The target is a YigZ family protein from Shewanella.

Target sequence: MSQQYLILAEPVEVEEEFKGSKFITLLFSIDSPQAFREQLDRIKSQYPSANHYCQAFVASIPGDNAVVGFSDDGEPAGSAGRPMLNVLTGANVGFCGVVSVRYFGGTKLGVGGLVRAYGSGVKLALSEANLLTREPTESITLQCSYSELGSVEHFCQKQQLVIENKQFAEQVVLRIKLPLSCIKSLCEQLQAIHPMAVKITRDTENS

Starting nanobody, numbered sequentially along its chain: DVQLVESGGGLVQPGGSLRLSCAASESISSSYYSAWYRQGPGEQRELVAVIPSDGETYYADSVKGRFTISRDNAKNMVYLLMSNLRPEDTAVYYCNRGGILPWGQGTQVTVSS

In silico complex, binder last:
Amino acid sequence: MSQQYLILAEPVEVEEEFKGSKFITLLFSIDSPQAFREQLDRIKSQYPSANHYCQAFVASIPGDNAVVGFSDDGEPAGSAGRPMLNVLTGANVGFCGVVSVRYFGGTKLGVGGLVRAYGSGVKLALSEANLLTREPTESITLQCSYSELGSVEHFCQKQQLVIENKQFAEQVVLRIKLPLSCIKSLCEQLQAIHPMAVKITRDTENS
Amino acid sequence: DVQLVESGGGLVQPGGSLRLSCAASESISSSYYSAWYRQGPGEQRELVAVIPSDGETYYADSVKGRFTISRDNAKNMVYLLMSNLRPEDTAVYYCNRGGILPWGQGTQVTVSS
């Protein structure tokens, strides 16, 4: 569940030719299906009169519950959008859309050829992309005594954890951002600093 | 259509500070992230900082601890606060707001003793 994923740091444009047809693949960041549609409209203005504007997107963190879409835009069913989406999901990229602009020319590719051409463009664009690794996180609340604060801070520094907030009252209350991939282990290690004096509350348990 | 305008650059002494601003000519609803890039003389454009919609920032190792990216969604602005500037920070700085948007002209930052 708590796995790393990739995001696109800058847009990418690549061009390939298959049997006389030109395929321009544009890869870009988006955070919603509406955002994808806005970018599609820009692309149609920038590359007018193309035969097809084939589409795929992952408008969320990738995975089983991802917000996805695709379109063959007049290509044979299953020959463009789904192949393009499969490449995105296989690369574990989120918040990313892709459009393949096709200017027809030369010889027909057939369905198998189209599947390969559309998939190839997305693979090439991803290979040239500047991709950043992201981890889903959750903030936790940690209560401890002043005598334990130094040990907690040392642990966070050593594990490169972000302390978002510190409140100093009768006890110390810290807000700590933890990666979901290891949140159970990190909470156990933080608790182990002082099993009776350190109290940890997860946001998902207190909402 | 949408144009990105970077500002806030200038000539500064080593150790100095600057705040760069990135404006968009109209509201942008399509961005997962906002980012700053820079390009030094004869160099490729490199990523400096990213602020995604979930708020978890990224910084290149060369600027970590000295630069802070932030945004003001109400004003549709993205900022880069640069502190403790060094001569190697000299570059044209560009912002990116996601999507397929053209690069702006950038803003020149020159750090010279």

All structures and binding effects described here come from computer models, and none is an experimental result.

## D54S in CDR2

For the D54S variant, binding to the target probably deteriorates sharply relative to the baseline, which is the starting nanobody. The binder's Asp54 forms a salt bridge with Arg134, on a strand of the target. Serine is neutral and cannot replace that charge pairing, which may be why the variant has no reliable binding mode. Asp54 stays.

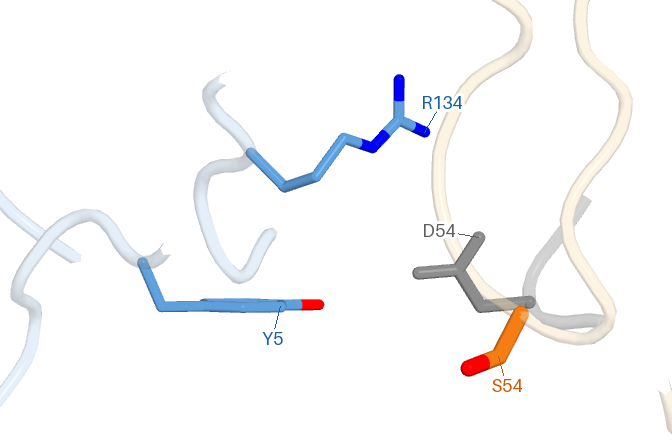
D54S laid onto the baseline pose, with the old side chain in gray, the new one in orange and the target's Tyr5 and Arg134 in blue. Throughout, dashed lines are the polar contacts of just the one model drawn; the discussion ignores those that don't recur across predictions.

## Y32L in CDR1

Y32L is likely a major setback. In the baseline, the binder's Tyr32 rests against the target's Ile7 and Phe95. Leucine is hydrophobic too, but lacks the flat ring and the hydroxyl. The model cannot place the variant with confidence, suggesting that a greasy side chain alone is not enough, and the change is dropped.

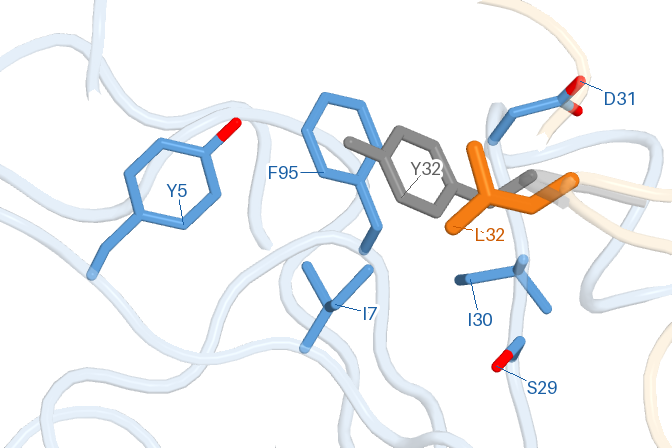
Y32L near the target's Ile7, Ile30 and Phe95.

## Y58L in CDR2

The predicted verdict on Y58L is essentially unchanged binding. The binder's Tyr58 lies against the target's Leu132, and leucine keeps that contact, although the binder's Tyr33 loses touch with the target's Leu8. A nonpolar surface seems sufficient at position 58, aromatic or not. With nothing gained, the baseline keeps its tyrosine.

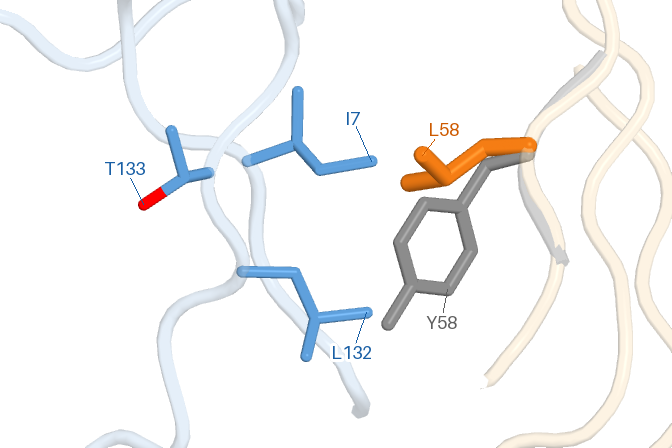
Y58L with the target's Ile7, Leu132 and Thr133, the old binder laid onto the new pose.

## G99R in CDR3

With G99R, binding probably becomes much weaker. The binder's Gly99 hydrogen-bonds through its backbone to the target's Ser29, including a main-chain to main-chain link. With arginine, no dependable pose emerges. A charged guanidinium group may be hard to accommodate where the chains come this close. The baseline is unchanged.

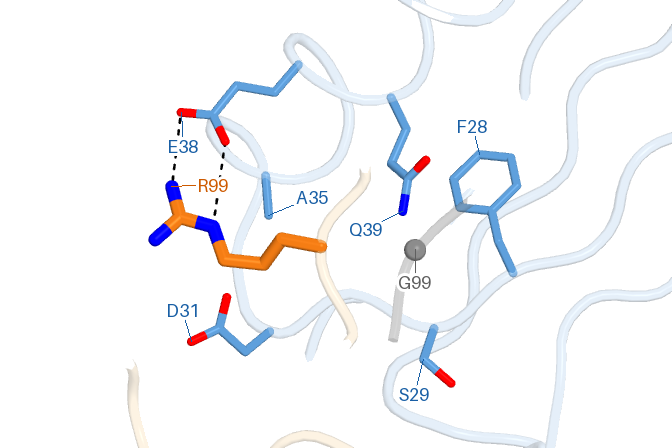
G99R among the target's Phe28, Ser29, Glu38 and Gln39.

## Y32P in CDR1

Y32P is likely a large step backward. Proline removes the aromatic ring that meets the target's Ile7 and Phe95, and it also restricts the loop's backbone and takes away an amide hydrogen. Any of these could account for the lack of a convincing complex. The binder keeps Tyr32.

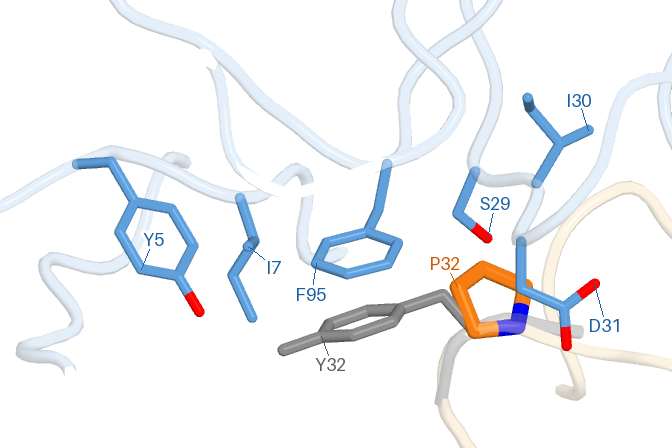
Y32P laid onto the baseline pose, near the target's Ile7 and Phe95.

## E56R in CDR2

The computed verdict on E56R is reduced binding. The binder's Glu56 lies along the target's Lys177 and forms a salt bridge with it, while its backbone hydrogen-bonds to the target's Arg134. Arginine brings positive charge to an already positive patch, so repulsion is a plausible reason the pose becomes uncertain. Glu56 is retained.

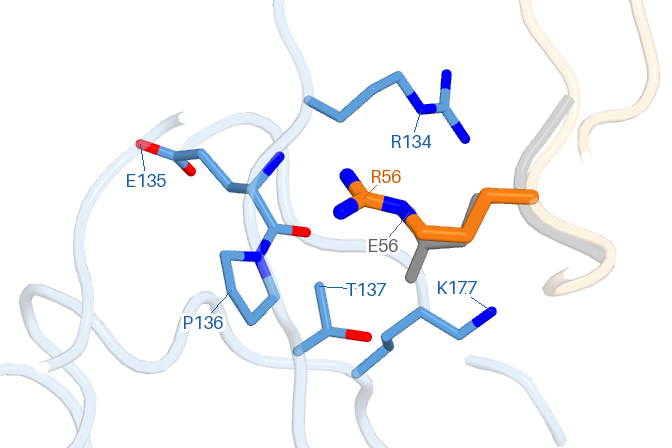
E56R laid onto the baseline pose, beside the target's Arg134 and Lys177.

## Y32I in CDR1

For the Y32I variant, binding to the target probably deteriorates. Isoleucine branches close to the backbone and offers less reach than the tyrosine that touches the target's Ile7 and Phe95. The predicted loss is milder than with leucine or proline, but again no trustworthy pose results. Tyrosine's size and shape appear to matter, and it stays.

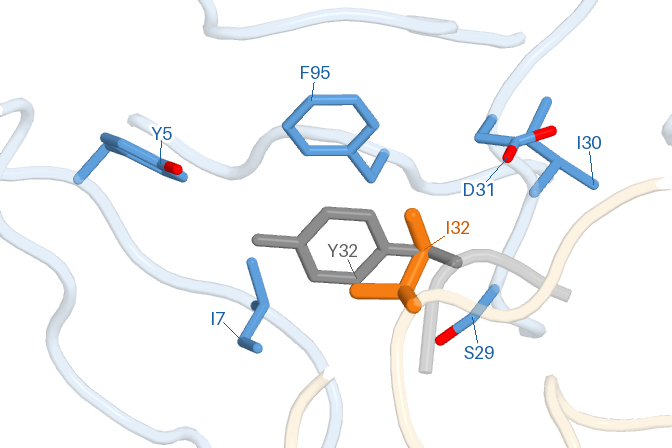
Y32I with the target's Ile7, Ser29 and Phe95.

## G98R in CDR3

G98R is likely a severe setback. The binder's Gly98 only grazes the target's Ser29, so there is little direct contact to lose, yet the arginine variant has no well-defined placement. The new side chain may crowd the interface, or the loop may need glycine's flexibility. The change is discarded.

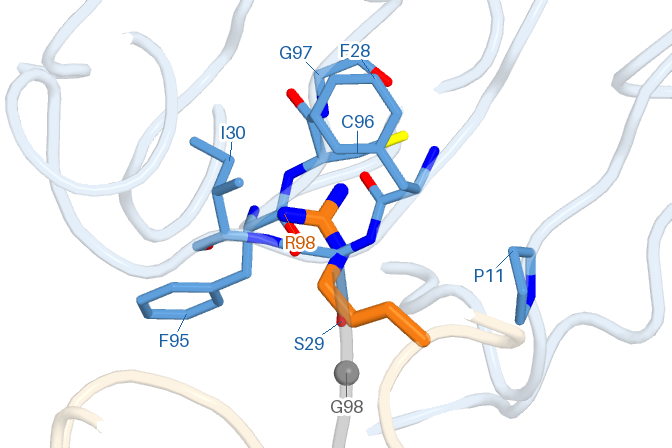
G98R laid onto the baseline pose, near the target's Phe28, Ser29 and Phe95.

## S31R in CDR1

The modelled verdict on S31R is weaker binding. The binder's Ser31 makes only glancing contact with the target's Asp31. Arginine could in principle pair with that carboxylate, but the model settles on no clear complex. The contacts do not explain the loss, and a nearby opposite charge evidently guarantees nothing. The serine remains.

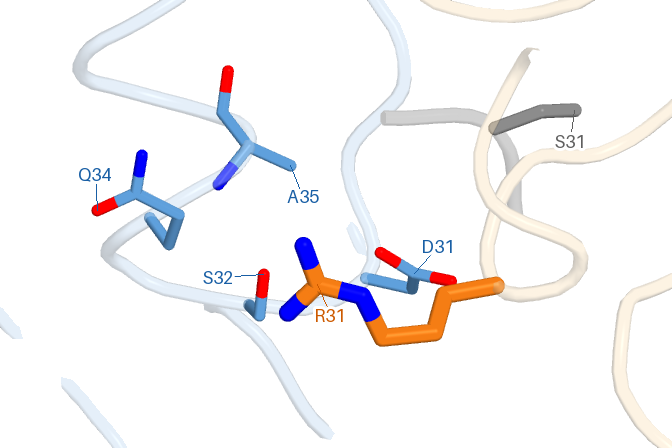
S31R laid onto the baseline pose, beside the target's Asp31, Ser32 and Ala35.

## V50N in CDR2

Binding probably weakens with V50N. The binder's Val50 makes a hydrophobic contact with the target's Leu132. Asparagine is similar in size, but a leucine side chain offers its amide no hydrogen-bond partner. That mismatch could explain why the variant cannot be positioned reliably, and Val50 is kept.

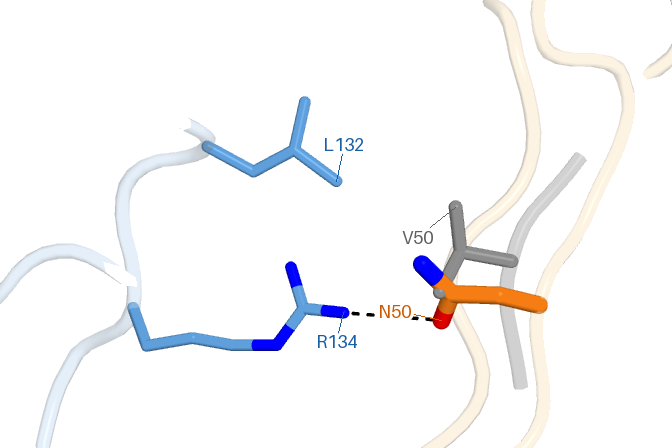
V50N next to the target's Leu132 and Arg134.

## D54T in CDR2

D54T is likely a heavy setback. Like serine, threonine offers a hydroxyl in place of the carboxylate that pairs with the target's Arg134, and it likewise gives no credible pose. Together, the two variants suggest that this position needs negative charge more than polarity alone. The baseline keeps Asp54.

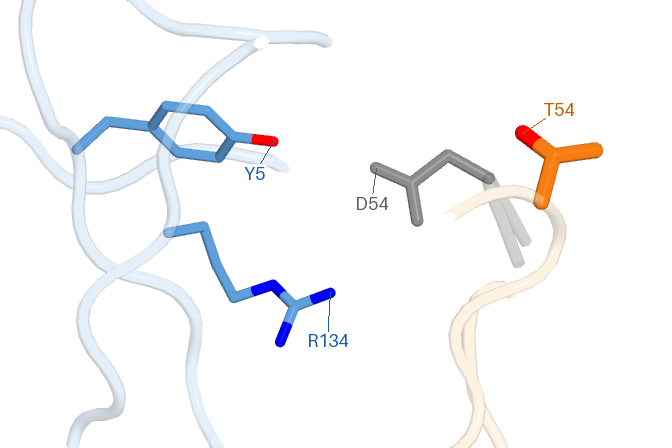
D54T laid onto the baseline pose, with the target's Tyr5 and Arg134.

## Y33S in CDR1

The predicted verdict on Y33S is greatly reduced binding. The binder's Tyr33 touches the target's Leu8, Ala9 and Ser29 and hydrogen-bonds to the backbone of Ala9 and Glu10. Serine may simply be too short to reach this stretch of main chain, and the variant's binding mode is left unresolved. It is not carried forward.

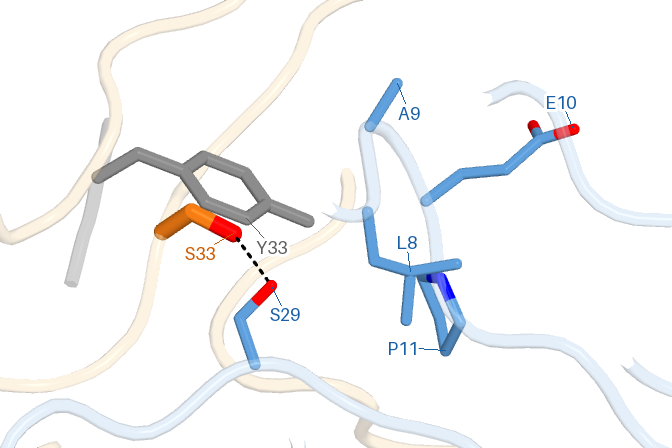
Y33S facing the target's Leu8, Ala9, Glu10 and Ser29.

## S30A in CDR1

For the S30A variant, binding to the target probably persists about unchanged. The binder's Ser30 touches and hydrogen-bonds to Gln39, on a target helix. Alanine gives up the hydrogen bond but nestles against the target's Ala35 and Gln39, while the binder's Glu56 switches its salt bridge from the target's Lys177 to Arg134. The hydroxyl looks dispensable, but removing it brings no clear advantage, so Ser30 stays.

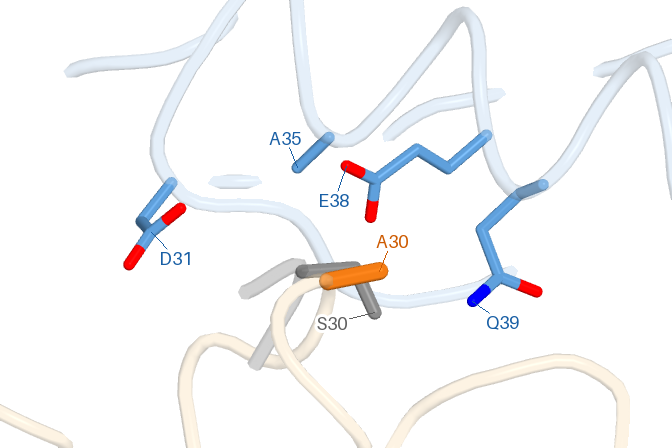
S30A beside the target's Ala35, Glu38 and Gln39.

## L101K in CDR3

L101K is likely a substantial setback. The binder's Leu101 leans on the target's Arg42, whose side chain has a hydrocarbon stretch suited to nonpolar contact. Lysine would put a positive charge beside that arginine, a reasonable explanation for the absence of a convincing pose. Leu101 remains.

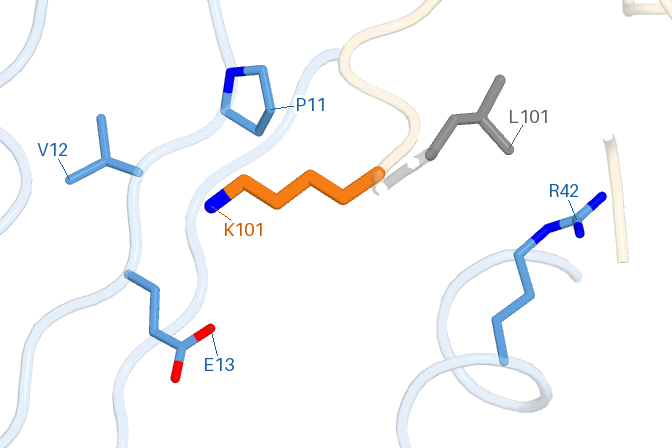
L101K laid onto the baseline pose, near the target's Pro11, Glu13 and Arg42.

## Y33N in CDR1

The computed verdict on Y33N is improved binding. The tyrosine's contacts with the target's Leu8, Ala9 and Glu10 give way to a hydrogen bond from Asn33 to the backbone of Leu8. Asn33 stays against the target's Ser29 and now hydrogen-bonds to it through its own backbone. Asparagine's amide reaches farther than serine's hydroxyl, which may be why these two smaller residues fare so differently.

The surrounding interface also rearranges. The binder's Ser31 gains a main-chain hydrogen bond with the target's Asp31, and its Tyr32 meets the target's Ile30. The binder's Tyr37 gains a hydrogen bond to the target's Glu10 and loses the one to Ala9's backbone. Backbone hydrogen bonds from the binder's Glu56 and Ile100 to the target's Arg134 and Gln39, respectively, also disappear. The benefit may therefore come from how the whole binder sits. Y33N becomes the baseline.

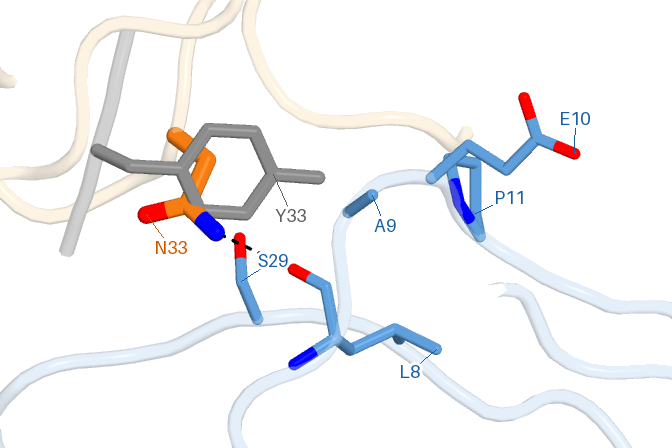
Y33N with the target's Leu8, Ala9, Glu10 and Ser29.

## Y32S in CDR1

With Y32S added to the Y33N baseline, binding probably deteriorates badly. In this background, the binder's Tyr32 fits against the target's Ile30, Ala35 and Gln39, hydrogen-bonding to Glu38 and to the backbone of Ala35. Serine manages only to touch the target's Ser29.

The binder also loses the Ser31 main-chain link to the target's Asp31, the Asn33 backbone bond to the target's Ser29, and a contact between Tyr58 and the target's Ile7. Its Ile100 regains the backbone bond to the target's Gln39, apparently too little to compensate. Tyr32 seems to anchor CDR1, and it is kept.

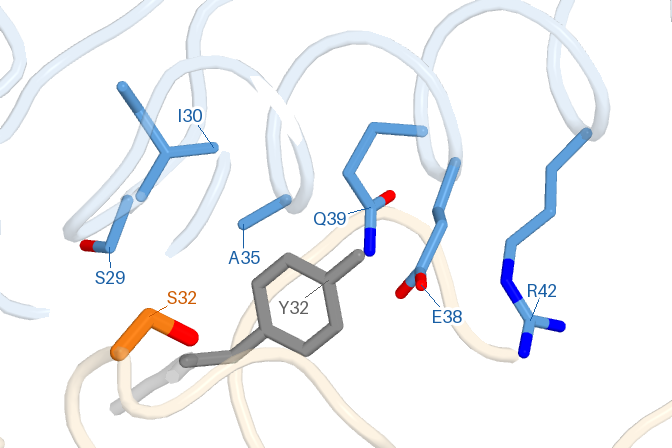
Y32S among the target's Ser29, Ile30, Ala35, Glu38 and Gln39.

## A35G in CDR1

A35G is likely an improvement. Neither alanine nor glycine at binder position 35 makes a persistent contact with the target, and the only difference elsewhere is that the binder's Pro52 no longer touches the target's Ile7. The contacts do not account for the gain, though removing a methyl group might let neighboring binder residues settle differently. The baseline is now Y33N+A35G.

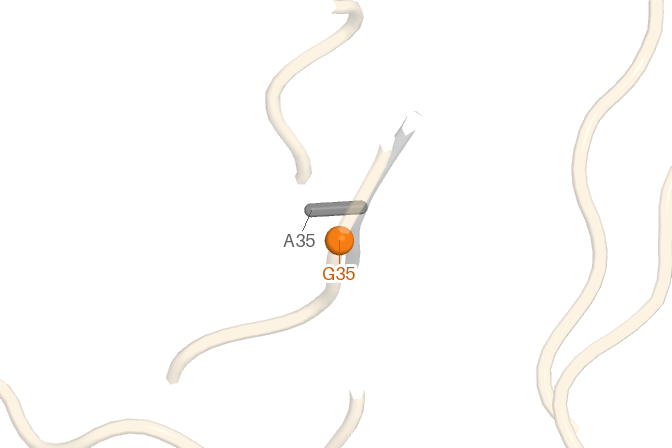
A35G in the binder, with no target residue close enough to be drawn.

## G99M in CDR3

The modelled verdict on G99M is stronger binding. In the current baseline, the binder's Gly99 merely brushes the target's Pro11 and Gln39. Methionine adds a flexible, nonpolar side chain that lies against the target's Arg42. The binder's Pro52 also recovers its contact with the target's Ile7, while its Ile100 loses one with the target's Phe28.

Unlike arginine, methionine can cover Arg42 without bringing a like charge. However, G99R was tested on the starting nanobody, where Gly99 bonded to the target's Ser29, so the background may matter as much as the chemistry. G99M is carried forward.

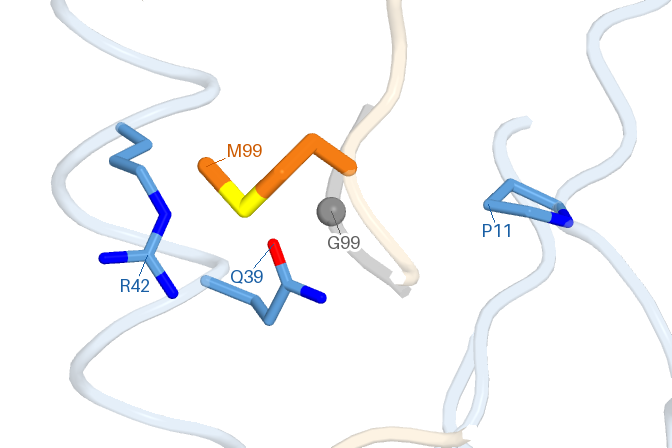
G99M with the target's Pro11, Gln39 and Arg42.

## The resulting design

The best design overall is Y33N+A35G+G99M. It is predicted to bind far better than the starting nanobody, and its interface is modelled with confidence.

Final sequence: DVQLVESGGGLVQPGGSLRLSCAASESISSSYNSGWYRQGPGEQRELVAVIPSDGETYYADSVKGRFTISRDNAKNMVYLLMSNLRPEDTAVYYCNRGMILPWGQGTQVTVSS

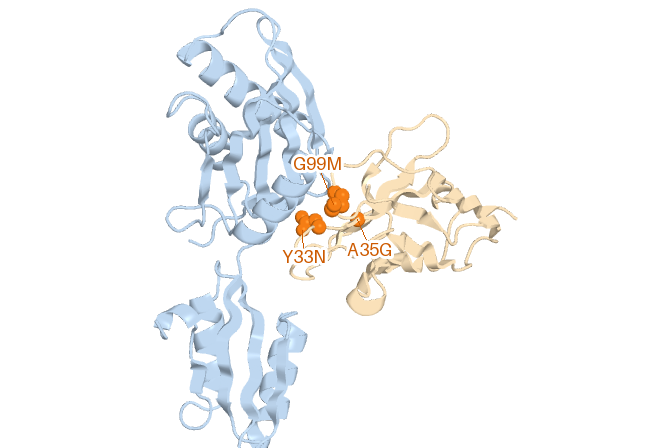
The whole final complex, with the target in pale blue, the binder in pale orange and the side chains that differ from the start as orange spheres.

## What this target wants from a binder

In CDR1, the predictions favor tyrosine at 32, with its ring against the target's Ile30, Ala35 and Gln39 and a hydrogen bond to Glu38. They favor asparagine at 33 to engage the target's Leu8 backbone and Ser29, serine at 31 to bond with the target's Asp31, and glycine at 35 for reasons that remain unclear. From the framework, Tyr37 hydrogen-bonds to the target's Glu10.

In CDR2, they favor acidic residues at 54 and 56, opposite the target's Arg134 and Lys177. The target's Leu132 is best met by hydrophobic side chains, with valine at binder position 50 and either tyrosine or leucine at 58.

In CDR3, they favor glycine at 98, whose backbone bonds to the target's Gln39, and methionine at 99 against the target's Arg42. The binder's Ile100, never varied, touches the target's Pro11 and Leu26 and makes a backbone hydrogen bond to Gln46.

The predictions argue against neutralizing the binder's Asp54, shrinking Tyr32, or placing serine at 33 or asparagine at 50. They also disfavor every positive charge introduced on the starting nanobody, namely arginine at 31, 56, 98 or 99 and lysine at 101.